Target, bacterial large ribosomal subunit protein uL18: MSKSKNAKRLTRKPRIRKKVSGTEARPRLVVFRSNQHLYAQLVDDVNGVTLASSSTQVLAKEGESLKANKESAAKVGKDIAAKALENKIETVVFDRNGYIYHGKIKSLADGAREGGLKF

Starting design, a 70-residue minibinder: SYREDMLRALDTLERMLARQGVRDPHVQLFLRFVHRDYGASNPEATRLFERAQAGDQAAAEEFVRVMRAQ

The two are predicted to dock like this:
């Protein structure tokens, strides 16, 4: 089996920037996107666990599909904020996960702030 | 790129599987996200995904390997 480029890439440290790291009290709000969906999670990097998660898939009504756009991104943001507050989490560190901070990513962050998260 | 995004997601899924296990609800949600958007057209990945949804940790780990190889 070739462990060439993919294996080397998987063992390399992330691109050098200020590392975003979350704790239980101030978890990392990280986003993932694909062509059709958005996913967000709150991560405690100290313990290596996910504290809450949401996605356009979770928010889809029965029989309905939510596409990844600015409107649904804001809804994912509001949902992850509600889940955070249920767990007594009021502050987070936002991790744009290498995406540019505008469009859907910004809309998700704005929704999380509207939902009560501070960052 | 699409493949870079997929590989980042797979790295995250692998860590979640190791630390929280396939039966964790957050892991299940992320597993569905990864399969829906990167693996739905891959029959082998889909069979493994279905077993992983049922709580089969080994199938979930193999799903990650198959997805990386595609």
């Amino acid at each position: 089996m070739s462990k060439s480029k993919n294996a080397k890439r998987l063992t390399r440290k992330p691109r050098i920037r200020k590392k975003v790291s979350g704790t239980e009290a101030r978890p990392r709000l990280v986003v993932f996107r694909s062509n059709q969906h958005l996913y967000a999670q709150l991560v405690d990097d100290v313990n290596g666990v996910t504290l809450a998660s949401s996605s356009t898939q979770v928010l889809a009504k029965e029989g309905e599909s939510l596409k990844a756009n600015k409107e649904s991104a804001a809804k994912v943001g509001k949902d992850i904020a509600a889940k955070a507050l249920e767990n007594k989490i009021e502050t987070v560190v936002f991790d744009r996960n290498g995406y540019i901070y505008h469009g859907k990513i910004k809309s998700l962050a704005d929704g999380a702030r509207e939902g009560g998260l501070k960052f | 790129s699409y493949r870079e995004d997929m590989l980042r997601a797979l790295d995250t899924l692998e860590r979640m599987l190791a630390r929280q296990g396939v039966r964790d609800p957050h892991v299940q949600l992320f597993l569905r996200f990864v399969h829906r958007d990167y693996g739905a057209s891959n029959p082998e990945a889909t069979r493994l995904f279905e077993r992983a949804q049922a709580g089969d940790q080994a199938a979930a780990e193999e799903f990650v390997r198959v997805m990386r190889a595609q």

The site spans the target's strands around Phe32, Tyr39 and Thr50, neighboring loops, and helical Gln57. The binder meets it with its first two helices. All binding outcomes here are predictions, drawn from complexes that are themselves computed rather than measured. Each round mutates the baseline, the best binder so far.

## Round 1

Q: Is leucine 29 to tryptophan bad news for binding?

A: Yes, predicted binding suffers. On helix 2, Leu29 rests against target Tyr39, Ser53, Ser54 and Val58. The variant cannot be placed reliably, perhaps because the large ring lacks room.

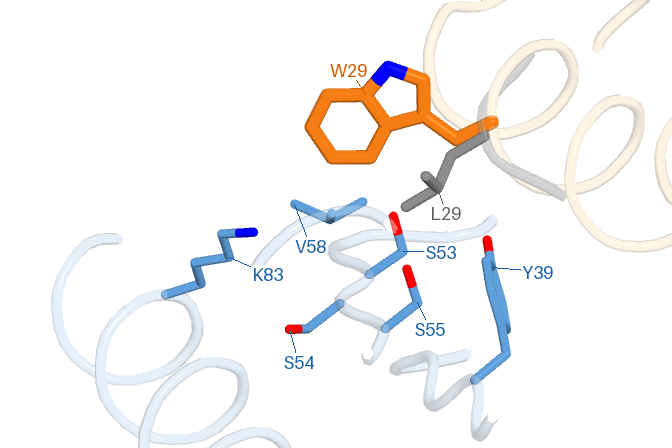
Leucine 29 to tryptophan, with the old side chain gray, the new one orange, and target residues including Tyr39 and Val58 blue. Dashes in these pictures mark polar contacts in a single prediction; the description keeps to bonds found in a majority of the models.

## Round 2

Q: Is glutamine 20 to glutamate an improvement on the baseline?

A: No, it is predicted to be a large step backward. Gln20, on helix 1, touches target Val49 and hydrogen-bonds to target Thr50's backbone and side chain. Glutamate lacks the amide's hydrogen-bond donor, which may explain why no convincing complex emerges.

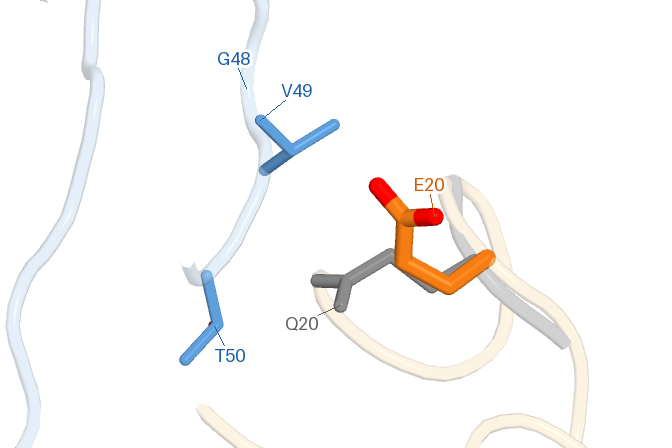
Glutamine 20 to glutamate, overlaid on the earlier pose beside target Val49 and Thr50.

## Round 3

Q: Does glutamine 20 to histidine make the binder less sticky?

A: Yes, far less sticky in the prediction, and its placement is uncertain. Histidine can donate hydrogen bonds, but its ring may not reach target Thr50 as glutamine does.

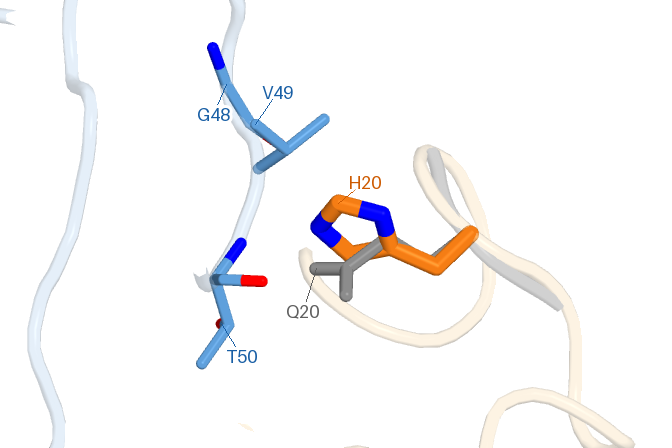
Glutamine 20 to histidine, superimposed on the earlier pose near target Val49 and Thr50.

## Round 4

Q: Should I worry about arginine 36 to glutamate?

A: No, it is expected to enhance binding greatly. On helix 2, Arg36 hydrogen-bonds to target His37 and leans on target Gln57. Glu36 instead hydrogen-bonds to Gln57, while binder Leu29 leaves target Tyr39. An acid plausibly suits this positively charged target better. The mutation joins the baseline.

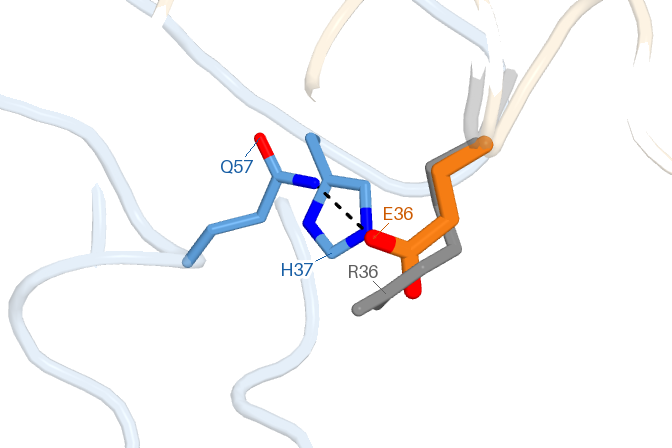
Arginine 36 to glutamate, with target His37 and Gln57.

## Round 5

Q: Is histidine 26 to serine expected to weaken binding?

A: Yes, weaker binding is predicted. His26, on helix 2, touches target Thr50 and Ala52 and hydrogen-bonds to target Ser53. Serine keeps only the Thr50 contact and seems too short to span this strand.

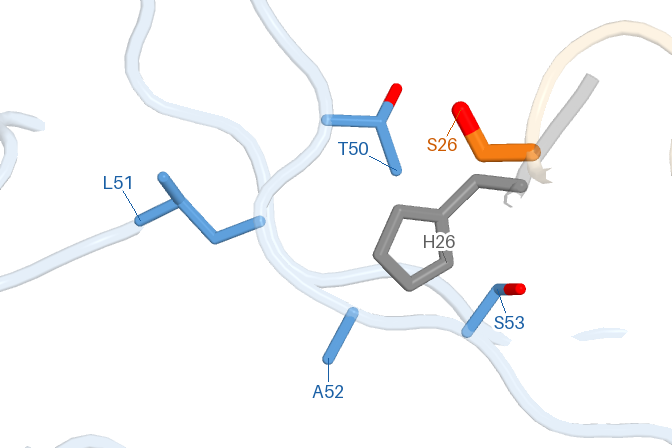
Histidine 26 to serine, beside target Thr50, Ala52 and Ser53.

## Round 6

Q: Is the binder worse after phenylalanine 33 to methionine?

A: Yes, it is predicted to bind far worse. Phe33, on helix 2, nestles among target Phe32, Ser34, His37 and Tyr39. Methionine retains only Tyr39, suggesting that a flexible chain cannot replace the broad ring.

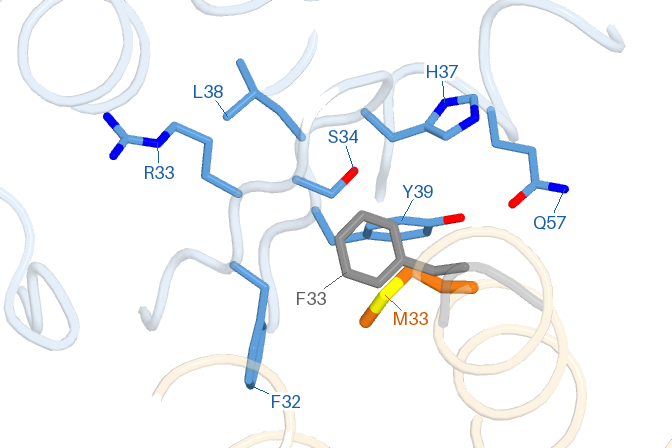
Phenylalanine 33 to methionine, among target Phe32, His37 and Tyr39.

## Round 7

Q: Are tyrosine 2 to arginine and glutamate 36 to aspartate, together, bad news?

A: No, good news: predicted binding rises. On helix 1, Tyr2 only grazes target Asn35, whereas Arg2 presses against it and forms a hydrogen bond. Asp36 preserves the bond to target Gln57, and binder Asp5 now meets target Tyr99. Neither mutation can be credited alone, and both carry forward.

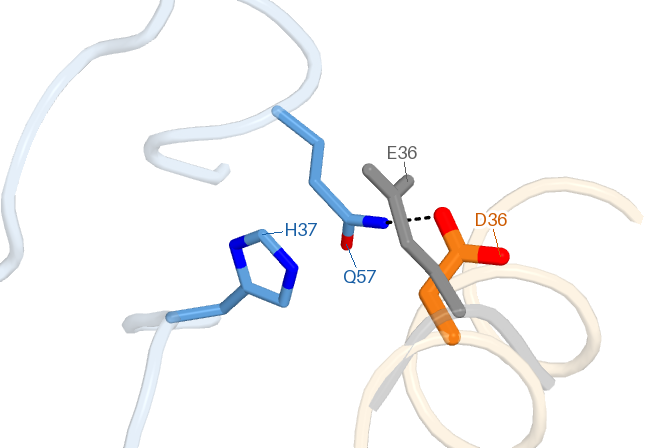
Glutamate 36 to aspartate, with target His37 and Gln57.

## Round 8

Q: Does aspartate 5 to tyrosine improve on the baseline?

A: No, modeled binding falls sharply. This helix 1 position still touches target Tyr99, but binder Arg2 and Asp37 lose target Asn35, even as binder Leu29 gains contacts. Removing the negative charge may be the cost.

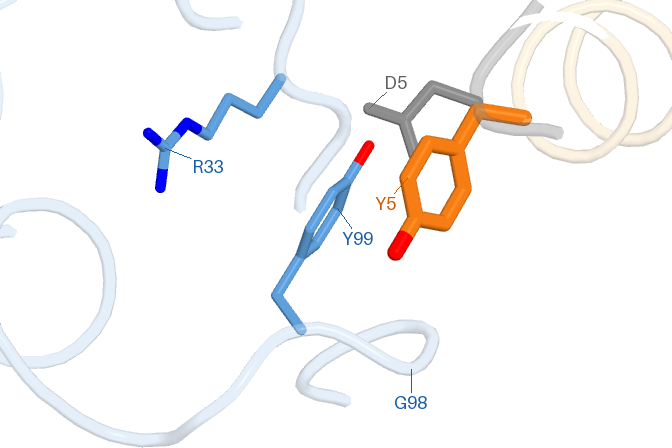
Aspartate 5 to tyrosine, near target Arg33 and Tyr99.

## Round 9

Q: With phenylalanine 33 to isoleucine and aspartate 36 to glycine, is the binder less sticky?

A: Yes, it is predicted to be much less sticky, with no dependable bound arrangement. The pair removes both the ring lying against target Phe32 and Tyr39 and the acid bonding to target Gln57. Glycine may also loosen the helix, but these effects cannot be separated.

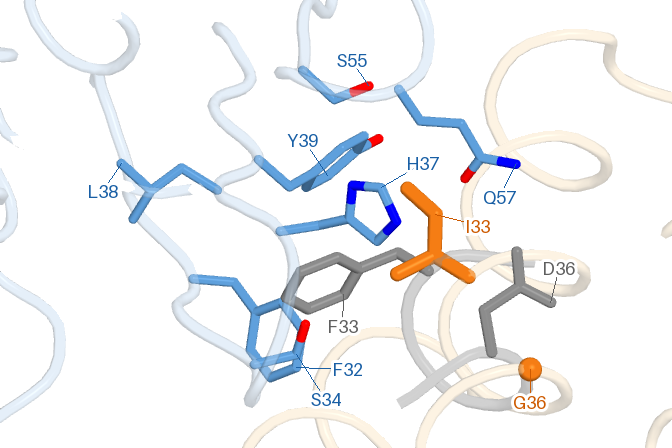
Phenylalanine 33 to isoleucine and aspartate 36 to glycine, with target Phe32, Tyr39 and Gln57.

## Round 10

Q: Is leucine 29 to alanine cause for worry?

A: No, it enhances predicted binding. Leu29 touches target Val58, while alanine merely brushes target Tyr39 and Ser53. Elsewhere, binder Met16 gains contact with target Gln41. Given tryptophan's result, less bulk here may let the helices settle better. Ala29 enters the baseline.

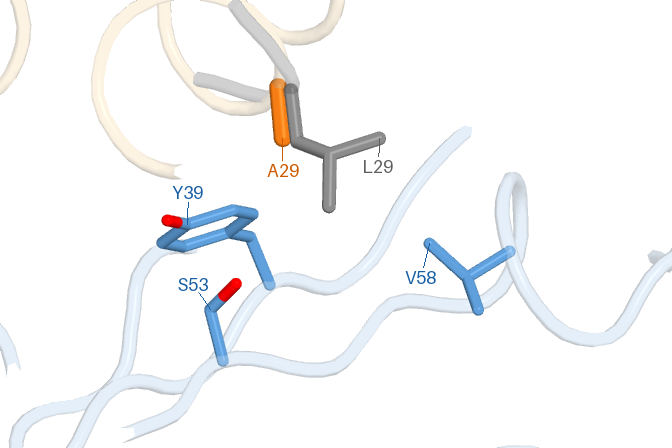
Leucine 29 to alanine, near target Tyr39, Ser53 and Val58.

## Round 11

Q: Would one expect arginine 19 to alanine to weaken binding?

A: Yes, weaker binding is expected. Arg19, on helix 1, lies against target Gly48, which alanine scarcely reaches. Added packing between binder Gln20 and target Thr50 apparently does not compensate.

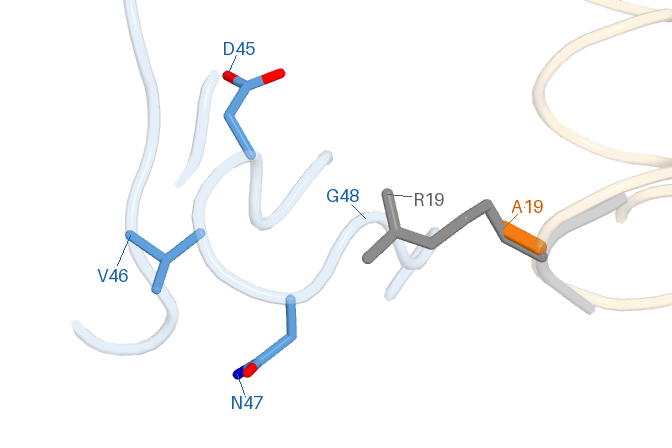
Arginine 19 to alanine, beside target Asp45 through Gly48.

## Round 12

Q: Does phenylalanine 30 to tyrosine make a worse binder?

A: Yes, far worse by prediction. Phe30, on helix 2, sits against target Phe32 and Tyr39. The variant finds no trustworthy placement, possibly because this aromatic patch cannot accommodate the added hydroxyl.

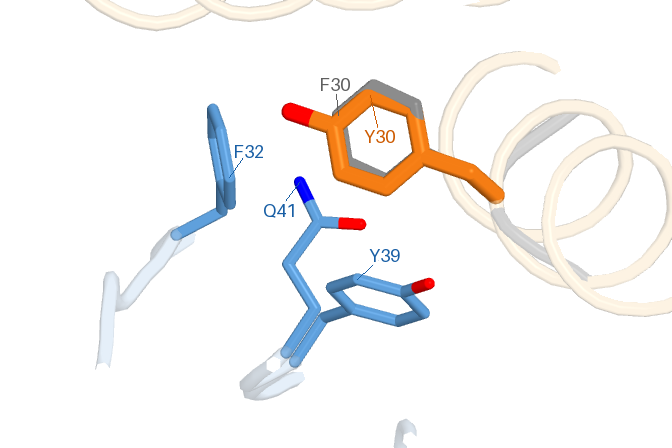
Phenylalanine 30 to tyrosine, overlaid on the earlier pose with target Phe32, Tyr39 and Gln41.

## Round 13

Q: Is pairing arginine 19 to alanine with histidine 26 to phenylalanine bad news?

A: Yes, predicted binding suffers badly. Ala19 again hardly reaches target Gly48, and Phe26 covers target Thr50 through Ser53 without histidine's hydrogen bond. Binder Met16 and Phe33 also shed contacts. Since Ala19 alone costs less, Phe26 probably adds to the damage.

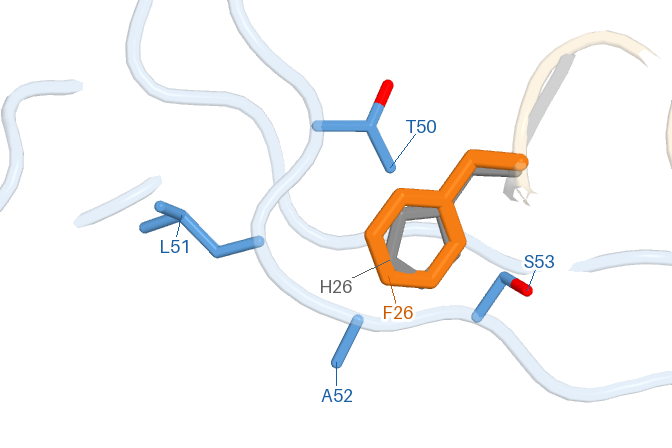
Histidine 26 to phenylalanine, along target Thr50 through Ser53.

## Round 14

Q: Is aspartate 5 to valine an improvement?

A: No, it is a large predicted setback. In the current baseline, Asp5 forms a salt bridge with target Arg33. Valine keeps the contact with target Tyr99 but loses the bridge, and other helix 1 contacts rearrange. As with tyrosine, the missing charge is a likely cause.

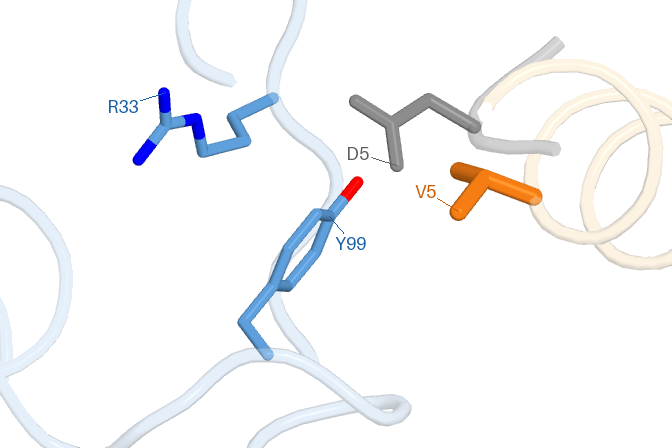
Aspartate 5 to valine, with target Arg33 and Tyr99.

## Round 15

Q: Does phenylalanine 33 to serine reduce stickiness?

A: Yes, computed binding drops steeply, and no clear docking position remains. Small, polar serine presumably cannot fill the ring's place between target Phe32 and Tyr39.

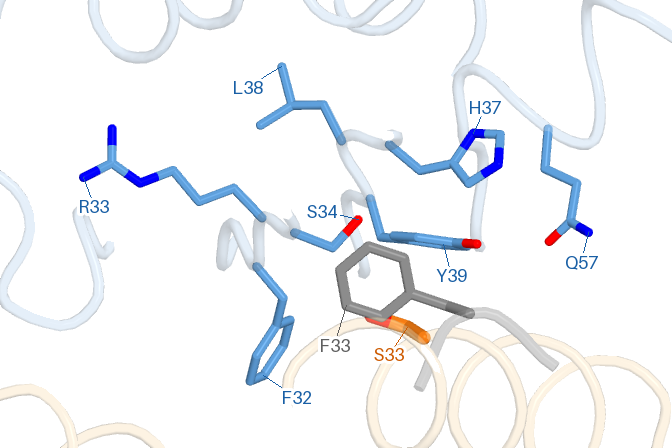
Phenylalanine 33 to serine, among target Phe32, His37 and Tyr39.

## Round 16

Q: Should arginine 19 to glutamate worry me?

A: Yes, binding is predicted to worsen greatly. Glutamate only skims target Gly48, binder Met16 leaves target Gln41, and binder Asp37 loses its packing against target Asn35. Repulsion from nearby target Asp45 could explain why glutamate fares worse than alanine.

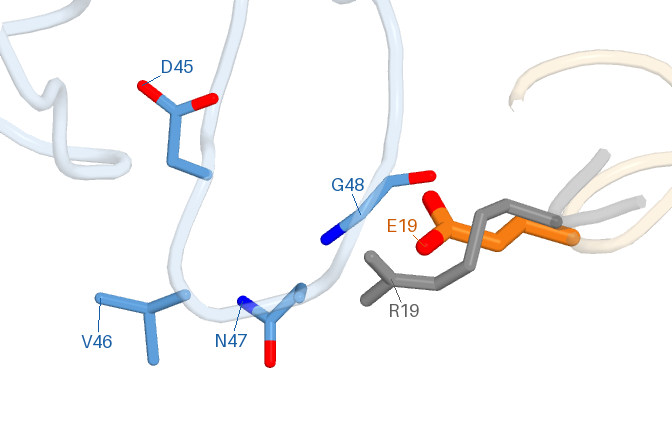
Arginine 19 to glutamate, near target Asp45 and Gly48.

## Round 17

Q: Is arginine 19 to lysine plus aspartate 36 to serine expected to weaken binding?

A: Yes, weaker binding is predicted. Lysine keeps the charge but has little contact with target Gly48, while Ser36 hydrogen-bonds to target His37 and Gln57. Binder Met16 loses target Gln41, and binder Phe33 loses target Arg33 and Leu38. Either mutation could be responsible.

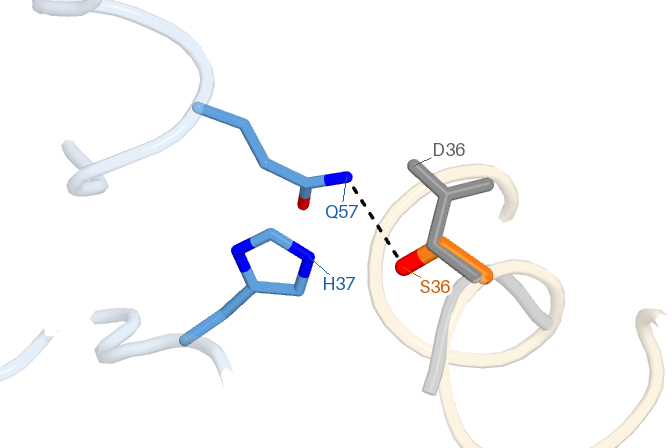
Aspartate 36 to serine, with target His37 and Gln57.

## The final design

The best design comes from round 10: SRREDMLRALDTLERMLARQGVRDPHVQAFLRFVHDDYGASNPEATRLFERAQAGDQAAAEEFVRVMRAQ

It carries tyrosine 2 to arginine, leucine 29 to alanine, and arginine 36 to aspartate by way of glutamate. Its interface is modeled with confidence, and it is predicted to bind far better than the starting design.

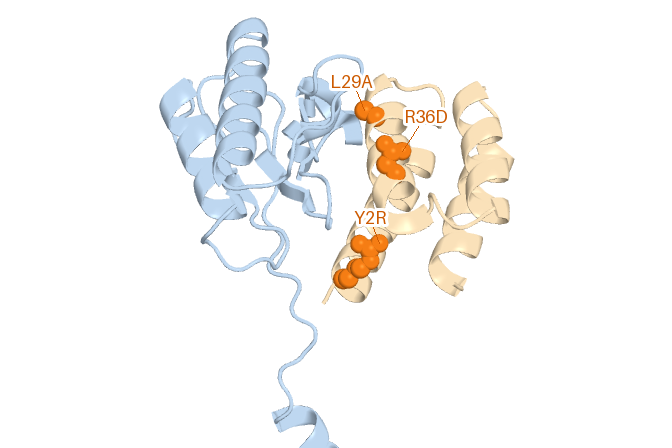
The final complex, with the target pale blue, the binder pale orange, and side chains that differ from the start as orange spheres.

## What this target wants

The predictions favor phenylalanines at binder positions 30 and 33, against target Phe32 and Tyr39. Around them, they favor Gln20 and His26 for hydrogen bonds to target Thr50 and Ser53, and Arg19 to reach target Gly48. Acids suit position 5, facing target Arg33, and position 36, facing target Gln57. Position 29 does best small. Arg2, beside target Asn35, is supported only in combination with Asp36. Binder Asp37 and Tyr38 add hydrogen bonds around target Ser34, though no round tests them.

The predictions argue against bulk at 29, a hydroxyl on the ring at 30, losing the ring at 33, and replacing Gln20 or His26. Charge appears to need careful placement: avoid arginine at 36, uncharged residues at 5, and an acid at 19.